The binder, an 84-residue minibinder, covers a helical surface of a DUF2913 family protein from Vibrio, where leucines and tyrosines lie among polar and charged side chains.

Target sequence: MTDSTFHKQLSDVLTNALLHLYLEVTKSQKFFTTQARNQIIIRYIKPLVKDRRYALVKKRLKTISLMKPAGESIEKRLLQIVDSYQSVINPNDSEKLFRVLTHMEKGGIHSMLTESDDMDDQDILMVSEAKIAESFDADGLMLKPLTLFIKTEHPDVIERELSVLGFFSISASTPPEKTSMYEFTLSPLNT

Starting binder: MLFRSPFDILLEMKNDPKVKKVLKKYRDELENKELTDELLEKIIKDIAKIHPEYKLNYDAAMEALRGLIEFFRARGIKEELEKN

Co-folded model of the target and the binder:
Amino acid sequence: MTDSTFHKQLSDVLTNALLHLYLEVTKSQKFFTTQARNQIIIRYIKPLVKDRRYALVKKRLKTISLMKPAGESIEKRLLQIVDSYQSVINPNDSEKLFRVLTHMEKGGIHSMLTESDDMDDQDILMVSEAKIAESFDADGLMLKPLTLFIKTEHPDVIERELSVLGFFSISASTPPEKTSMYEFTLSPLNT
Amino acid sequence: MLFRSPFDILLEMKNDPKVKKVLKKYRDELENKELTDELLEKIIKDIAKIHPEYKLNYDAAMEALRGLIEFFRARGIKEELEKN
């Protein structure tokens, strides 16, 4: 939890620094060089180094405040940090899928990309690469539900673990009685 | 008399889901077109329906809107407007 609080506070203060920059540079038609943009960011951050509200991130703010304005773009660096955090807390739908599959891996259920559902391996979660490509657009938005396949003796556990992150609506299809090949369909949540 | 800095208004807009909903209406224009004064006036009028007090600070609210749009453009308009 402390690391989560640190990253949230860091993302918040760096976002505010970027908002300050963009407010300043859009006030006029003047062109702002990289150096001028760096100076605006540094001037905003420097007084915050000793501000109690940001004590958890003091060391990072001090590092930024000591960067040379004539050096590399501080703006670009801040955008990268903020984008990395935003990807963690607000994943797009394709990243949500990756996190679900990673969660399953940690629980011992490996995943495999296959163009066929005739794999016979027990407890391997199979997904079609072609179906992934059809289900998500270039920005990672889920366009239609995605079906995963797994041969398992514990479909109730699989359904629960697919649902635990709360990223998708999960529906299960019971197989014909002679197989243990279950289908789980992931759909976007309505919010 | 309430005077609010453009930065304070910018933070309020950035954190208001209703403002984000207004910006979603203009997603294509914000993503693919030059920001004209006409477009910005349309957007700020819609935002003022949510925040009528911005009429008393219209220049500051417009300045805040320009900064907010620049921030979203730097990070990708579609990605920003589709987040929670």
């Amino acid at each position: 939890m402390t690391d989560s609080t640190f990253h949230k506070q860091l993302s918040d203060v760096l976002t505010n620094a970027l908002l300050h920059l963009y407010l300043e540079v859009t006030k006029s038609q003047k062109f702002f060089t990289t150096q001028a943009r760096n100076q605006i960011i540094i001037r905003y951050i420097k007084p915050l180094v000793k501000d109690r509200r940001y004590a958890l991130v003091k060391k990072r703010l001090k590092t930024i405040s000591l960067m040379k304005p004539a050096g590399e773009s501080i703006e670009k660096r801040l955008l990268q940090i903020v984008d990395s955090y935003q990807s963690v807390i607000n994943p797009n739908d394709s990243e949500k899928l990756f996190r679900v599959l990673t969660h399953m891996e940690k629980g011992g259920i490996h995943s495999m990309l296959t163009e066929s559902d005739d794999m016979d391996d027990q407890d391997i979660l199979m997904v079609s690469e072609a179906k992934i490509a059809e289900s998500f657009d270039a920005d990672g938005l889920m366009l239609k539900p995605l079906t995963l396949f797994i041969k398992t003796e514990h479909p109730d556990v699989i359904e629960r673990e697919l649902s635990v992150l709360g990223f998708f609506s999960i529906s299960a299809s019971t197989p014909p009685e002679k197989t243990s090949m279950y289908e789980f369909t992931l759909s976007p949540l309505n919010t | 008399m309430l005077f609010r800095s453009p930065f304070d208004i910018l933070l309020e807009m950035k954190n208001d889901p209703k403002v984000k909903k207004v910006l979603k209406k203009y997603r294509d224009e914000l993503e693919n077109k030059e920001l004209t004064d006409e477009l910005l006036e349309k957007i700020i009028k819609d935002i003022a329906k949510i925040h009528p007090e911005y009429k008393l600070n219209y220049d500051a609210a417009m300045e805040a809107l320009r900064g907010l749009i620049e921030f979203f453009r730097a990070r990708g308009i579609k990605e920003e407007l589709e987040k929670n």

None of these binders has been made or assayed, so every structure and binding effect is a prediction. Each mutant carries a replacement in the binder and is compared with the template, the best design so far.

## Mutant 1

Problem. Binder A74, in helix 5, rests against target Y22 and L79. Does predicted binding survive A74->K intact?

Solution. No, it weakens greatly, and no reliable pose emerges. A long, charged lysine probably fits poorly where a methyl group sat.

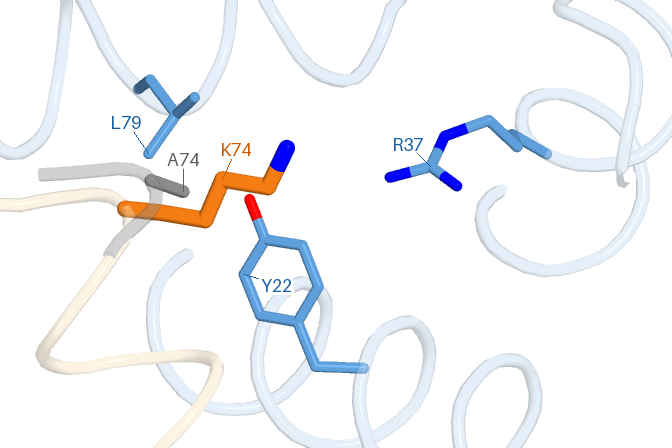
A74->K beside target Y22, R37 and L79, with the old side chain gray, the new one orange and target residues blue. Each close-up shows one of several predicted models, with close polar atoms joined by dashes; the text goes by what most predictions agree on, which may be fewer bonds.

## Mutant 2

Problem. Binder E63, in helix 5, lies against target K27. Should E63->I be considered a downgrade from the template?

Solution. Yes, a predicted downgrade. Isoleucine only grazes target L23, T26 and K27. Binder L10 gains target L23, and binder R66 takes over from E70 against target T26. Losing a negative charge near K27 may be the cost.

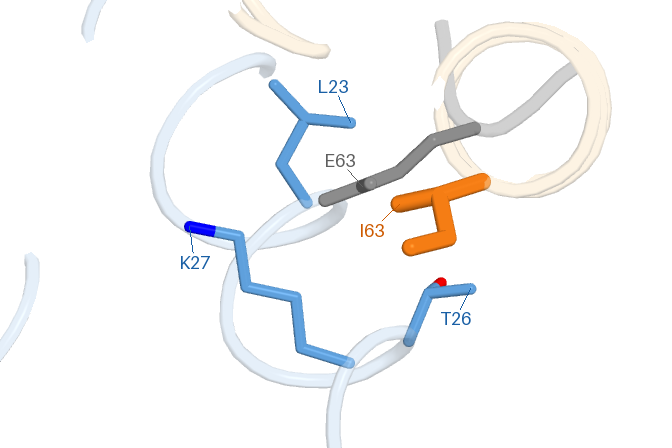
E63->I with target L23, T26 and K27.

## Mutant 3

Problem. Binder R75, in helix 5, touches target L79 and forms a salt bridge with target D83. Would R75->S be worth keeping?

Solution. No, predicted binding declines steeply, leaving no dependable pose. Serine presumably lacks both the reach for L79 and the charge for D83.

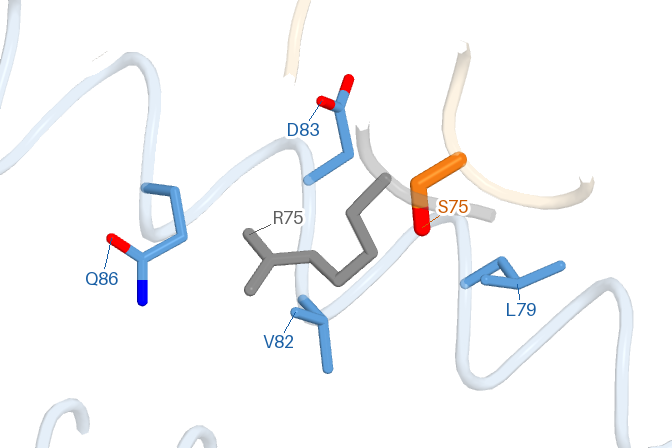
R75->S with target L79, V82, D83 and Q86.

## Mutant 4

Problem. Binder F71, in helix 5, nestles among target T15, L18, L19 and Y22. Rate F71->Y: helps, hurts, or neutral?

Solution. It helps predicted binding, and this mutant becomes the template. Tyrosine touches the same four residues, so contacts alone do not explain the gain. Its hydroxyl may suit a patch that includes polar groups.

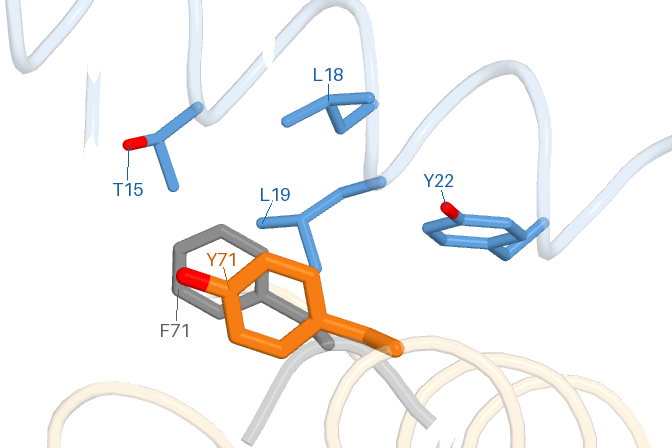
F71->Y with target T15, L18, L19 and Y22.

## Mutant 5

Problem. In the new template, binder A74 still meets target Y22 and L79. Would A74->K hurt the binder's grip here?

Solution. Yes, it is predicted to weaken binding. Lysine keeps Y22, loses L79 and comes close to target R37. Lost packing and repulsion between positive charges could explain both lysine results.

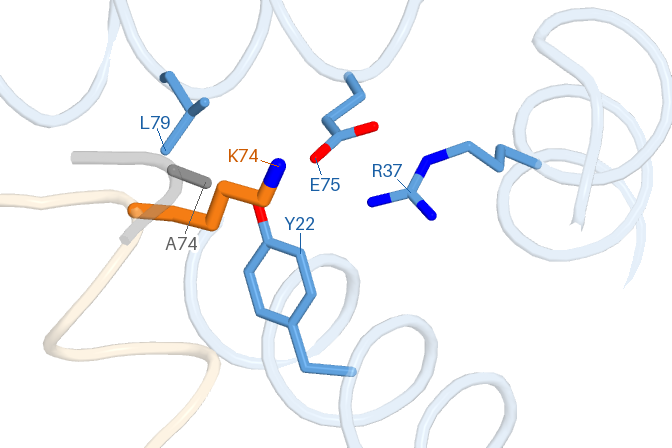
A74->K with target Y22, R37, E75 and L79.

## Mutant 6

Problem. Binder E63 now only brushes target L23 and K27. Does predicted binding come through E63->K intact?

Solution. No, it weakens sharply, with no convincing pose. Removing the negative charge was costly and reversing it is too, which suggests that target K27 favors an acidic neighbor even without close contact.

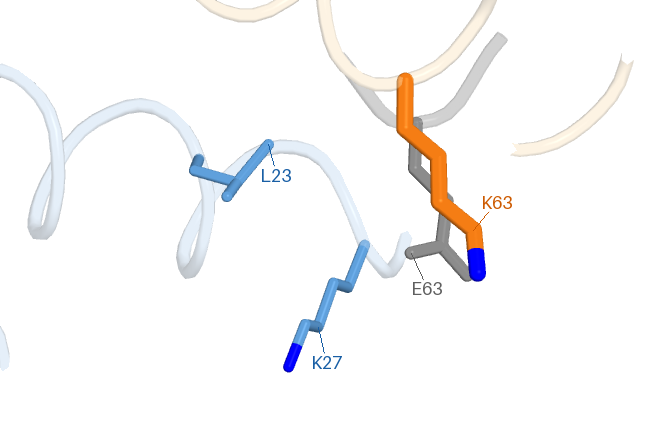
E63->K with target L23 and K27.

## Mutant 7

Problem. Binder G67, in helix 5, makes faint contact with target Y22, L23 and T26. Is G67->I a step down from the template?

Solution. Yes, a large one in the prediction, and the pose becomes uncertain. Branched isoleucine is probably too bulky for the gap between the helices.

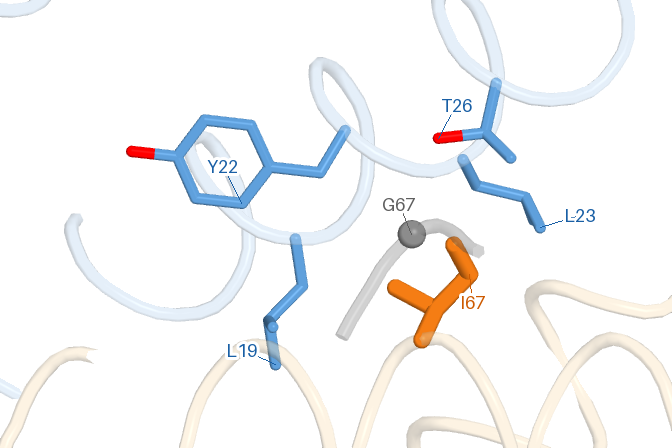
G67->I with target L19, Y22, L23 and T26.

## Mutant 8

Problem. Binder A74 sits against target Y22 and L79. If A74->W were adopted, would it be worth keeping?

Solution. No, predicted binding falls steeply, and no trustworthy pose is found. Tryptophan is uncharged, so together with the lysine results this points to limited room.

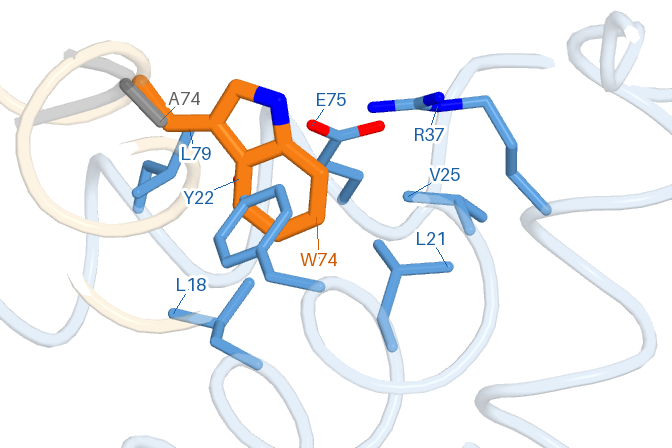
A74->W laid onto the template's pose, with target L18, Y22, R37 and L79 among its neighbors.

## Mutant 9

Problem. Binder L10, in helix 1, leans on target L19. Does L10->R help, hurt, or make no difference?

Solution. It hurts predicted binding badly, and the binder has no clear placement. Arginine likely forces a charge into a spot suited to leucine-against-leucine packing.

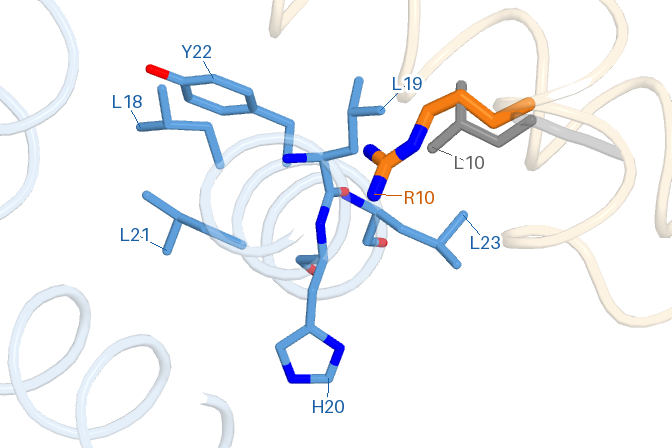
L10->R laid onto the template's pose, with target L19, Y22 and L23 among its neighbors.

## Mutant 10

Problem. Binder F7, in helix 1, contacts target N16, L19, H20 and L23. Would F7->Y loosen the binder's hold?

Solution. Yes, greatly in the prediction, which yields no firm pose. The added hydroxyl may lack room or a hydrogen-bond partner. A replacement that suits position 71 need not suit another phenylalanine.

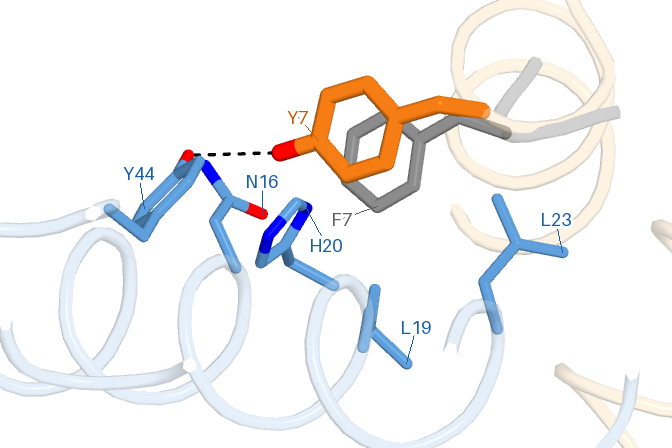
F7->Y with target N16, L19, H20, L23 and Y44.

## Mutant 11

Problem. Binder E70, in helix 5, lies along target Y22 and T26. Does predicted binding survive E70->I?

Solution. No, it weakens severely, and the pose is unresolved. Glutamate's flexibility and polar tip may suit these hydroxyl-bearing residues better than a branched hydrocarbon does.

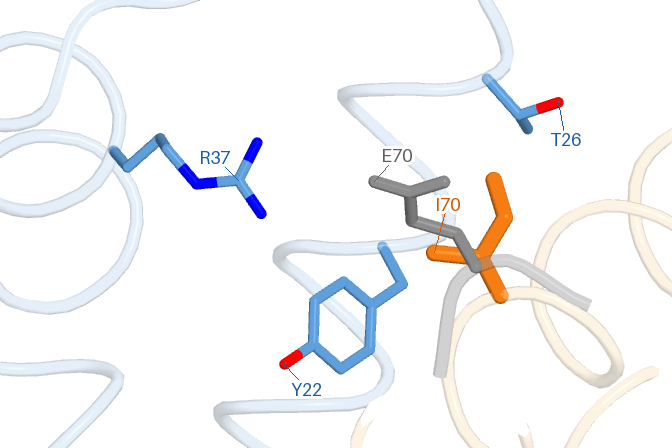
E70->I with target Y22, T26 and R37.

## Mutant 12

Problem. Binder L10 presses on target L19. Should L10->A count as a downgrade?

Solution. Yes, a predicted downgrade. Alanine touches target L19 and L23, but binder P6 loses L23 and binder K14 loses L19. The smaller side chain may let helix 1 shift at its neighbors' expense.

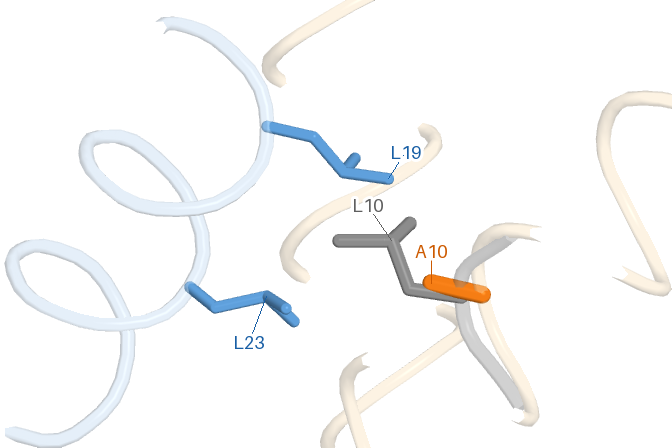
L10->A with target L19 and L23.

## Mutant 13

Problem. Binder G67 lightly skims target Y22, L23 and T26. Would G67->A be worth adopting?

Solution. Yes, predicted binding improves, and this mutant becomes the template. Alanine settles against target Y22 and L23. One methyl group apparently fills a gap too narrow for isoleucine, and alanine also tends to stabilize a helix more than glycine does.

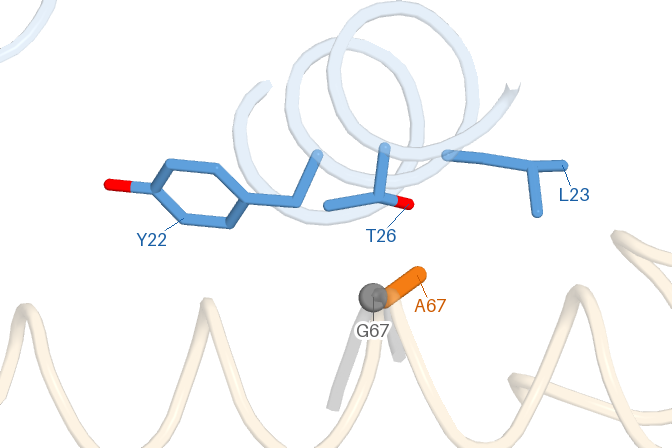
G67->A with target Y22, L23 and T26.

## Mutant 14

Problem. With A67 in place, binder L10 still meets target L19. Rate L10->A on this template: helps, hurts, or neutral?

Solution. It hurts predicted binding greatly. Alanine has no consistent target contact, although binder K14 gains target T15 and binder R75 packs against target V82 and D83. Both alanine mutants suggest that this position needs leucine's bulk.

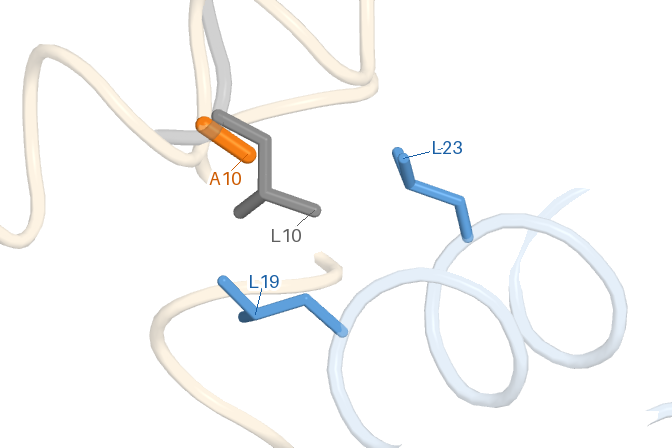
L10->A on the A67 template, with target L19 and L23.

## Mutant 15

Problem. Binder P6, in helix 1, rests on target L23. Would P6->Q hurt the binder's grip?

Solution. Yes, it is predicted to weaken binding greatly. Glutamine still touches L23, and binder K78 gains target D139, so the contacts leave the loss unexplained. Proline's rigid ring may help shape this end of the helix.

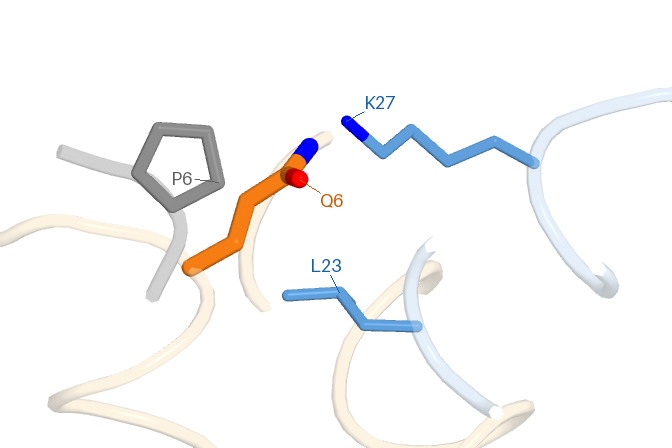
P6->Q with target L23 and K27.

## Mutant 16

Problem. Binder Y71 now contacts target T15, L19 and Y22. Does predicted binding remain intact with Y71->L?

Solution. No, it weakens sharply. Leucine keeps L19 and Y22 but trades T15 for target L18. Since phenylalanine and tyrosine both reach T15, a broad aromatic ring probably covers this patch better.

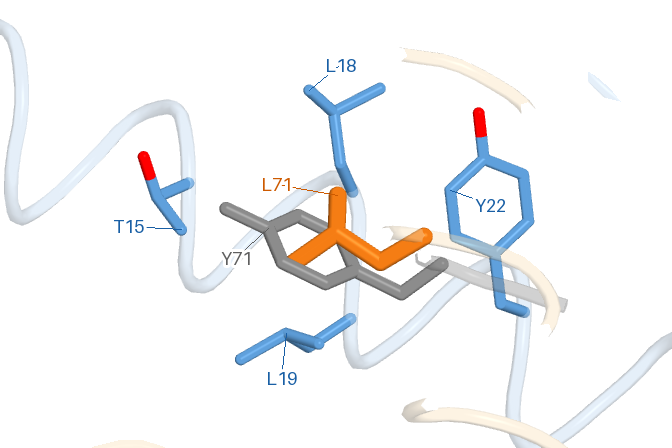
Y71->L with target T15, L18, L19 and Y22.

## Mutant 17

Problem. Binder A67 fits against target Y22 and L23. Is A67->R a downgrade from the template?

Solution. Yes, a large predicted downgrade, with no credible pose. Like isoleucine, arginine probably overfills the gap.

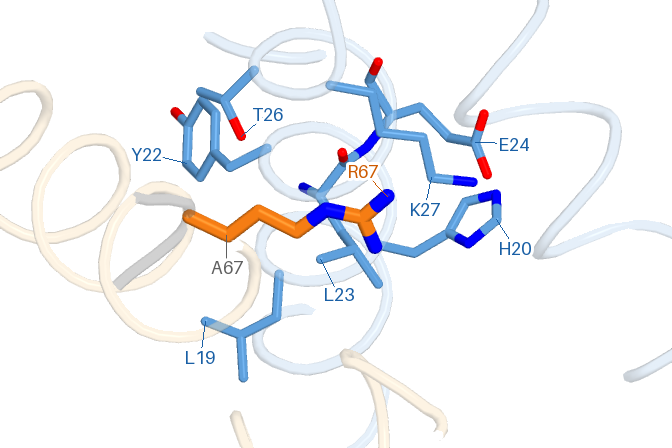
A67->R laid onto the template's pose, with target Y22, L23, T26 and K27 among its neighbors.

## What the target wants

The best design is mutant 13, which carries G67->A/F71->Y. It is predicted to bind far better than the starting binder, with a confidently modelled interface.

Final binder: MLFRSPFDILLEMKNDPKVKKVLKKYRDELENKELTDELLEKIIKDIAKIHPEYKLNYDAAMEALRALIEYFRARGIKEELEKN

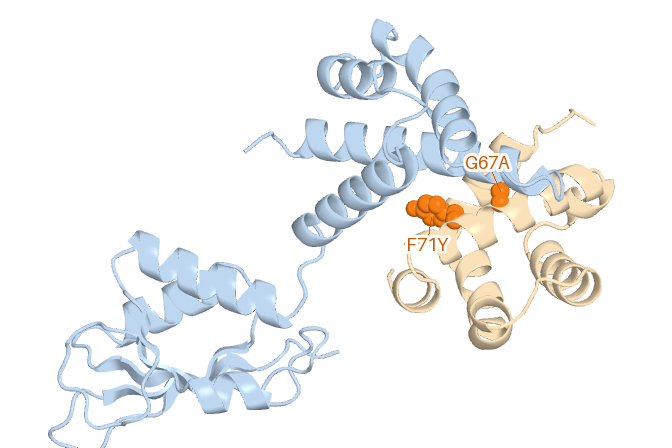
The final complex, with the target pale blue, the binder pale orange and the side chains that differ from the start as orange spheres.

The predictions favor close packing around target L19, Y22 and L23, supplied by binder helices 1 and 5. In helix 1 they favor proline at 6, phenylalanine at 7 and leucine at 10, with binder K14 also touching target L19. In helix 5 they favor an aromatic ring at 71, preferably tyrosine, and small alanines at 67 and 74 on either side of it.

Around that core, they favor glutamate at binder 63 near target K27, glutamate at 70 against target Y22 and T26, and arginine at 75 paired with target D83.

The changes predicted to cost binding are bulk at binder 67 or 74, positive charge at 10, 63 or 74, smaller side chains at 10, 71 or 75, added polarity at 6 or 7, and isoleucine in place of either of those glutamates.